Student: The target is a ricin B lectin domain-containing protein from Streptomyces: MRIRTAALATAAAATLGTVLTAAPAQAAPRYNISINIADAFCLDIPNSNPYNGQVVQQWTCNDSNAQKWNVLDSGSHYFKVQSAAWPQFCLNNWSGGGAQGDYIKLYNCDSVDSNFNTVGADFGNYWQFQPMKASANCVNMYGGQTPGAVMRLFPCSDTGPNSRFRLYPIW

The starting minibinder is: MEEILKELIKRMKGFSTVDRIAGYAYLRDALEHNSPESLKEKFANLTPDELKAYFKKKFPDNPELAEALAEFFLKLFA

Tutor: All structures and binding outcomes here are computational estimates, and none has been measured.

Student: What happens with methionine in place of the binder's Ala22, serine in place of Arg28, tryptophan in place of Asp29 and phenylalanine in place of Lys58?

Tutor: Predicted affinity falls, and the binder shifts. In its second helix, Met22 reaches the target's Pro29 and Trp29 adds contact with Trp171, but Ser28 lacks arginine's hydrogen bond to the target's Gly124 backbone. Phe58 touches Trp171 as lysine does. The lost bond may matter, though no mutation is isolated. The starting design remains the parent.

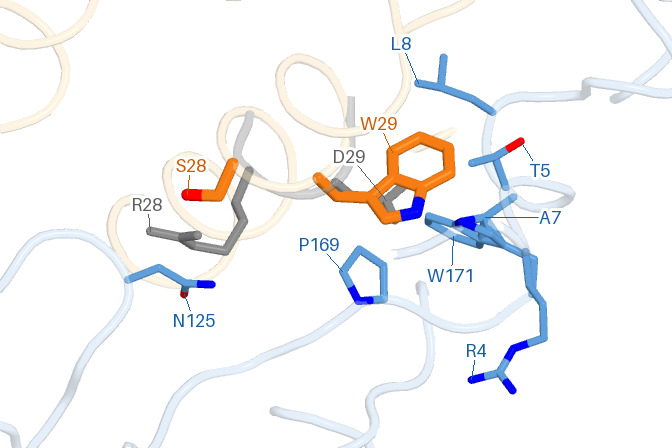
Tryptophan and serine in place of Asp29 and Arg28 near the target's Asn125, Pro169 and Trp171, with the old binder overlaid on the new pose, old side chains gray, new ones orange and target residues blue. Here and below, any dashes link polar atoms that lie close in one sampled model; the description keeps to bonds found in a majority of the models.

Student: How about tyrosine in place of Ile21, lysine in place of Arg28, aspartate in place of Lys58 and leucine in place of Phe59?

Tutor: This is computed to be strongly unfavorable, with no reliable binding pose. In the parent, Ile21 rests against the target's Trp127, while Lys58 and the loop residue Phe59 meet its Trp171. Disturbing both aromatic patches together may be too much.

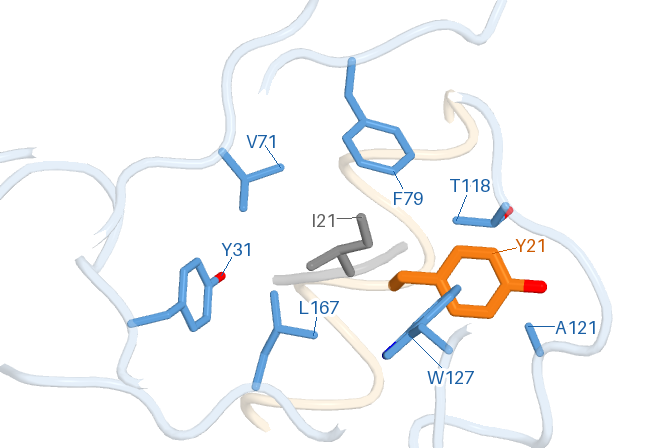
Tyrosine in place of Ile21, overlaid on the parent's pose, near the target's Phe79, Trp127 and Leu167.

Student: And isoleucine in place of Tyr24, alone?

Tutor: Predicted affinity is essentially unchanged, so the parent stays. Tyrosine lies against the target's Phe123, Gly124 and Trp127, and isoleucine keeps both aromatic partners. A ring seems dispensable at this second-helix position.

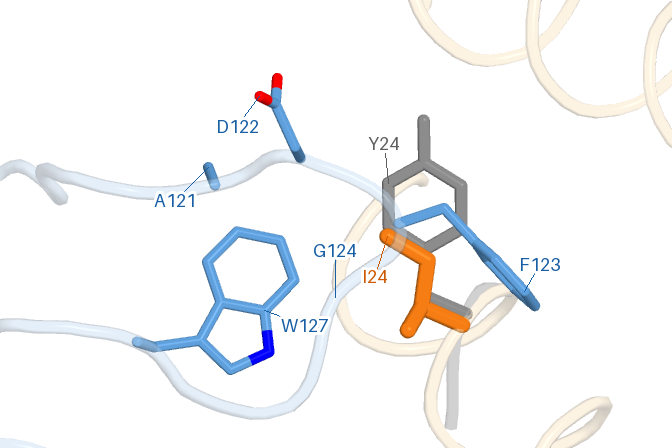
Isoleucine in place of Tyr24 beside the target's Phe123, Gly124 and Trp127.

Student: What about leucine in place of Ile21, arginine in place of Tyr24, serine in place of Ala25 and lysine in place of Tyr26?

Tutor: Predicted affinity falls sharply, and no dependable pose emerges. These second-helix residues normally cover the target's Phe123, Trp127, Pro169 and Trp171. Two new charges and a hydroxyl probably suit that nonpolar surface poorly.

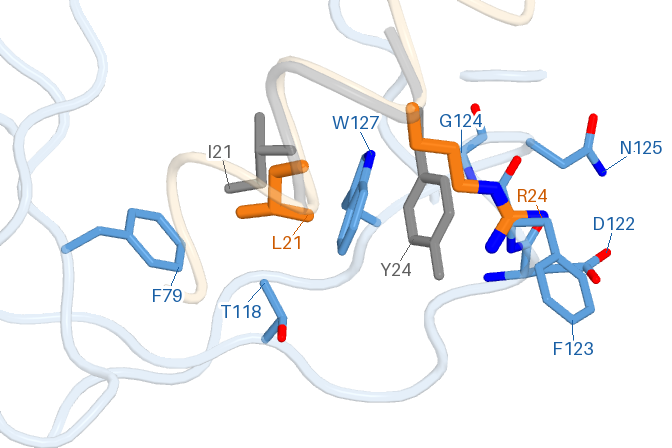
Arginine and leucine in place of Tyr24 and Ile21, overlaid on the parent's pose, near the target's Phe79, Phe123 and Trp127.

Student: Suppose we put tyrosine in place of Ile21, asparagine in place of Arg28, glutamine in place of Glu32 and glutamine in place of Pro60?

Tutor: The combination is computed to be very unfavorable, and its placement is uncertain. In the parent, Glu32 only grazes the target, and Pro60 meets its Gln26. Both designs with Tyr21 fare badly, perhaps because the ring crowds the target's Trp127, but both also remove Arg28.

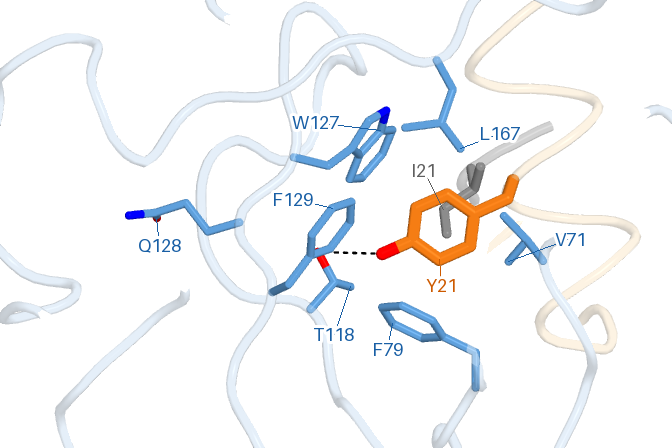
Tyrosine in place of Ile21 among the target's Phe79, Thr118, Trp127 and Leu167.

Student: Then arginine in place of Lys13, histidine in place of Arg20, aspartate in place of Ala25 and methionine in place of Pro60?

Tutor: There is a large fall in predicted affinity, without a trustworthy pose. The parent's Lys13, in a loop, touches the target's Phe123, Arg20 skims Trp127, and Ala25 sits against Pro169. Burying aspartate's charge there could be costly, although the other mutations may contribute.

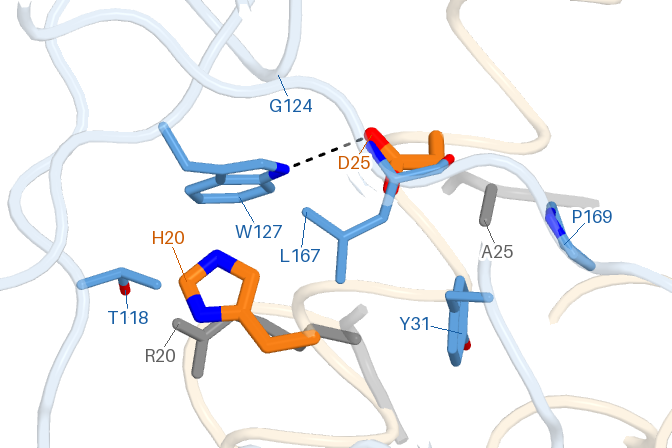
Aspartate and histidine in place of Ala25 and Arg20 near the target's Trp127, Leu167 and Pro169.

Student: What do leucine in place of Ile9 and lysine in place of Ala22 do?

Tutor: Predicted affinity rises, and this design becomes the parent. Leu9, in the first helix, keeps the contact with the target's Phe123. Whereas Ala22 hardly reaches the target's Tyr31, lysine extends to the Val71 strand, lying against it and hydrogen bonding to its backbone. The binder's Thr17 and Val18 also gain packing on His77 and Phe79, respectively. Lysine's reach is a plausible explanation, though the mutations come together.

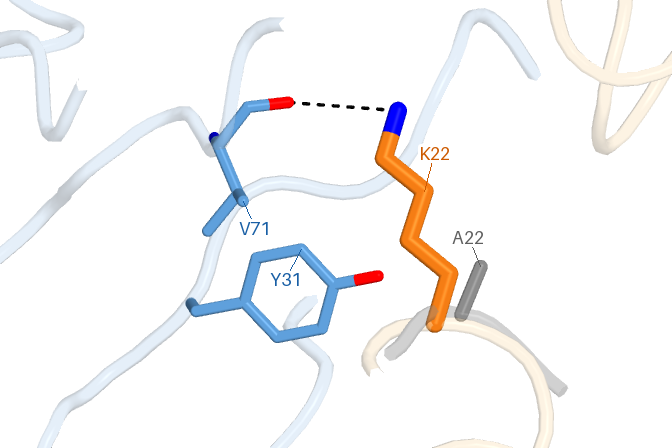
Lysine in place of Ala22 beside the target's Tyr31 and Val71.

Student: And threonine in place of Asp29?

Tutor: That is computed to be favorable and is carried forward. Aspartate presses on the target's Pro169, while threonine only brushes Leu167, Tyr168 and Pro169. Elsewhere, the binder's Lys22 gains contact with Tyr31 and its Leu27 with Phe123, while its Arg28 eases away from Arg166. Removing a charge beside a nonpolar patch may let the second helix settle better.

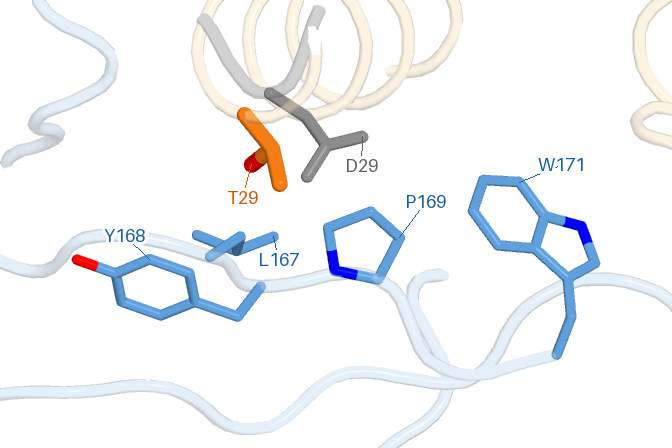
Threonine in place of Asp29 near the target's Leu167, Tyr168 and Pro169.

Student: How does the design fare with glutamine in place of Tyr24, arginine in place of Lys42, tyrosine in place of Ala68 and lysine in place of Glu71?

Tutor: Its predicted affinity rises, making it the new parent. Gln24 gives up tyrosine's packing on the target's Asp122 and Phe123, keeps Trp127, and hydrogen bonds to the Gly124 backbone. The binder's first helix adjusts, with Leu5 meeting Gly124, Lys6 meeting Phe123, and Leu9 moving to Trp127. An amide suits exposed loop backbone, but the other three mutations, in the third and fifth helices, could help indirectly despite lacking stable target contacts.

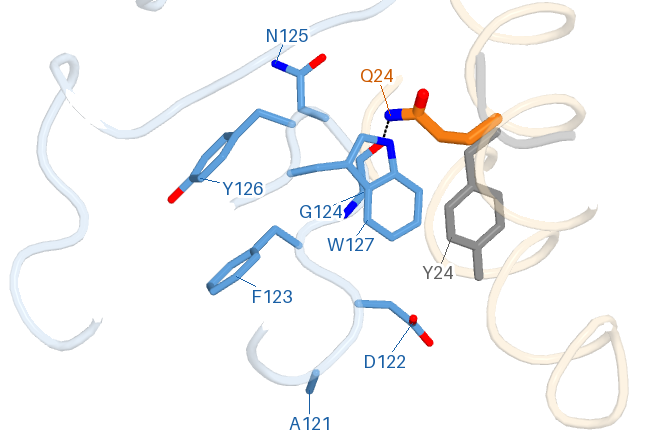
Glutamine in place of Tyr24 beside the target's Phe123, Gly124 and Trp127.

Student: What about alanine in place of Lys22 and isoleucine in place of Ala25?

Tutor: Predicted affinity falls steeply, and no convincing pose remains. Alanine cannot supply lysine's contacts with the target's Tyr31 and Val71, and isoleucine adds bulk where Ala25 fits against Leu167. Since the starting design binds with Ala22 in the predictions, crowding at position 25 is a reasonable suspect.

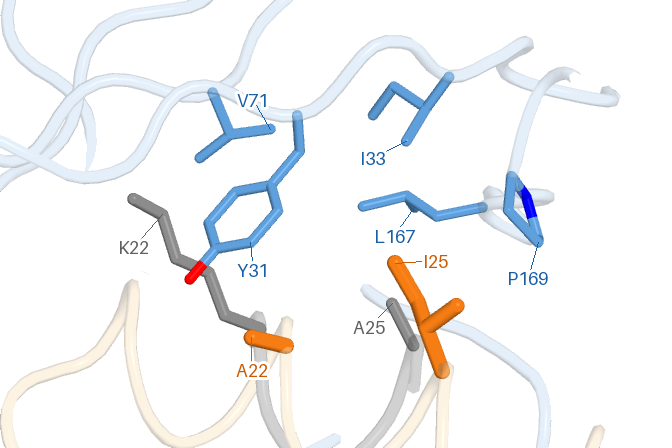
Isoleucine and alanine in place of Ala25 and Lys22 near the target's Tyr31, Val71 and Leu167.

Student: And asparagine in place of Asp61?

Tutor: It is computed to be strongly unfavorable. This loop aspartate just grazes the target's Ala28, and asparagine makes no lasting contact. The binder shifts, and its first helix loses the Gly124 and Trp127 contacts. The local contacts don't explain so large an effect.

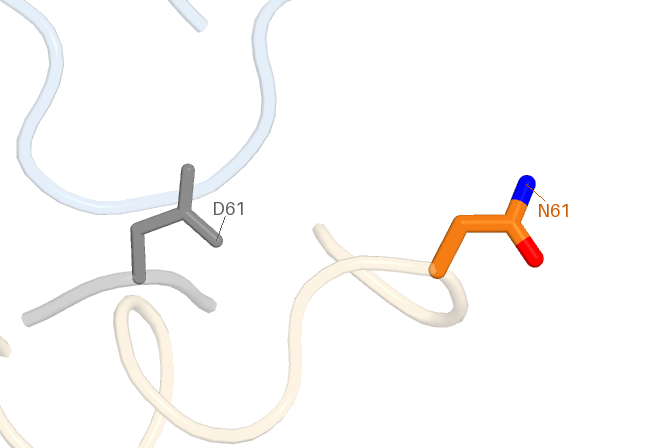
Asparagine in place of Asp61, with the old binder overlaid on the new pose.

Student: What does glutamate in place of Lys57 do?

Tutor: Predicted affinity falls a long way. Neither side chain, in the fourth helix, holds a target contact, yet the pose moves and the binder's Pro60 leaves the target's Ala28. Charge reversal might unsettle this end of the binder, but the contacts give no clear cause.

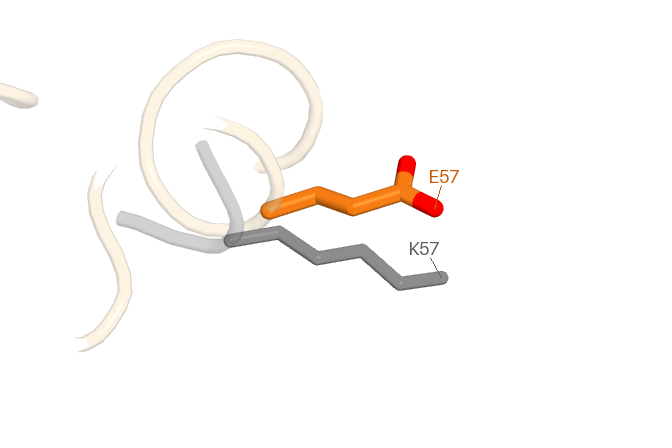
Glutamate in place of the binder's Lys57.

Student: And lysine in place of His33 together with glutamate in place of Lys57?

Tutor: The pair is also computed to be very unfavorable. Neither position engages the target steadily, but the binder's Lys58 loses a backbone hydrogen bond to Trp171, Phe59 leaves Pro29, and Val18 leaves Phe79. Given its effect alone, Glu57 is the likelier cause, and Lys33 in the second helix offers no rescue.

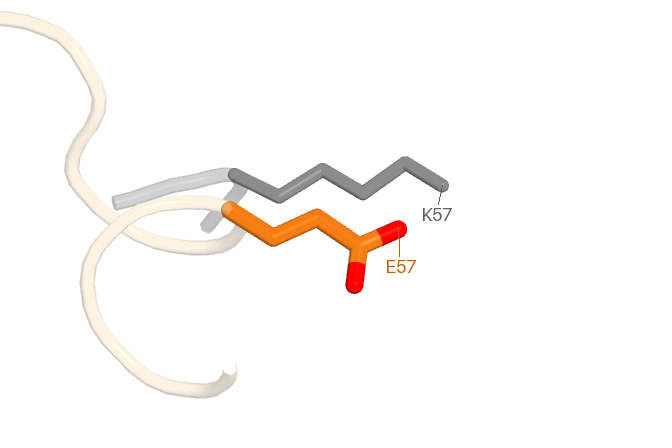
Glutamate in place of Lys57, in the design that also carries Lys33.

Student: How about lysine in place of Glu3 and phenylalanine in place of Leu74?

Tutor: Predicted affinity holds about level, and the parent is kept. These positions, in the first and fifth helices, have no persistent target contact before or after. The binder's Val18 picks up the target's Leu72, with no evident benefit.

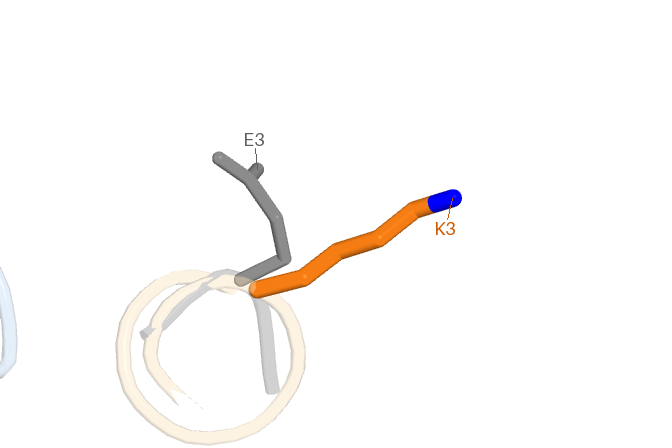
Lysine in place of Glu3, with the old binder overlaid on the new pose.

Student: What about lysine in place of Leu9, lysine in place of Arg20, methionine in place of Ile21 and glutamine in place of Arg28?

Tutor: Predicted affinity falls substantially, and the pose changes. Both lysines meet the target's Phe123, with position 9 leaving Trp127. Met21 keeps isoleucine's partners, Phe79, Thr118, Trp127 and Leu167, and adds Phe129. However, the parent's Arg28 hydrogen bonds to the target's Tyr168 and Leu167 backbone, and glutamine makes neither bond. Losing them may outweigh escaping the like charge of Arg166, though four mutations blur the cause.

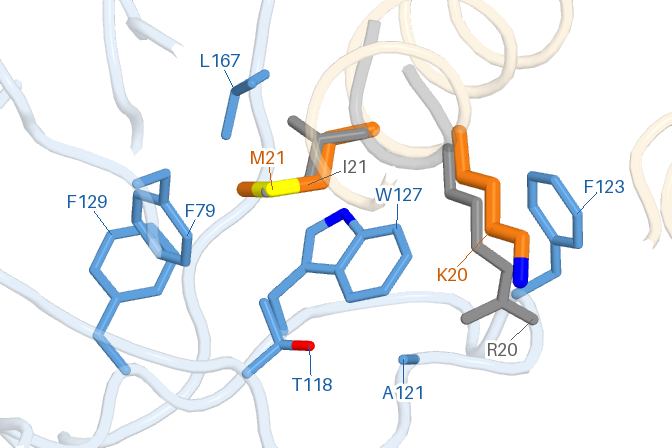
Methionine and lysine in place of Ile21 and Arg20 near the target's Phe79, Phe123, Trp127 and Phe129.

Student: Which design is best overall?

Tutor: The current parent, carrying Leu9, Lys22, Gln24, Thr29, Arg42, Tyr68 and Lys71. Its predicted affinity is far above the starting design's, and its interface is modelled with confidence.

Its sequence is: MEEILKELLKRMKGFSTVDRIKGQAYLRTALEHNSPESLKERFANLTPDELKAYFKKKFPDNPELAEYLAKFFLKLFA

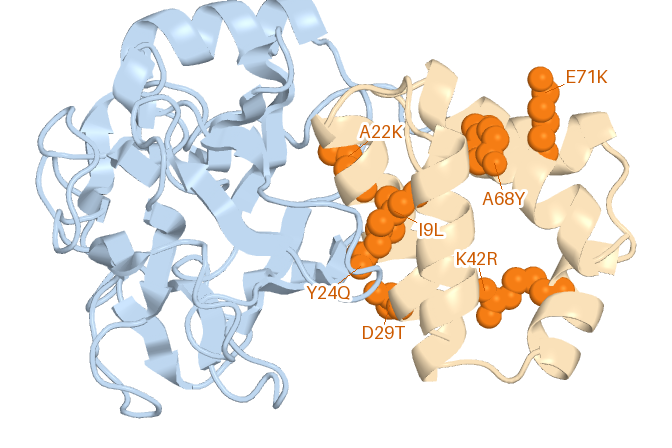
The final complex, with the target pale blue, the binder pale orange and side chains that differ from the start as orange spheres.

Student: So what does this target want from a binder?

Tutor: The predictions favor a helix laid across its nonpolar strand residues. The binder's Ile21 sits among Phe79, Trp127 and Leu167, with small Ala25 beside it and Val18 against Phe79. Around these, they favor hydrogen bonds to the target's backbone: Thr17 to His77, Lys22 to Val71, Gln24 to Gly124 and Arg28 to Leu167. Position 29 does better with neutral threonine than aspartate beside Pro169. At the flanks, the binder's Leu9 covers Trp127, while Tyr26, Lys58 and Phe59 gather around Trp171.

They argue against replacing Ile21, Ala25 or Arg28, although those positions only change alongside others. Glutamate at 57 and asparagine at 61 are each computed to be costly alone, so both are best avoided, even though those positions have little or no contact with the target.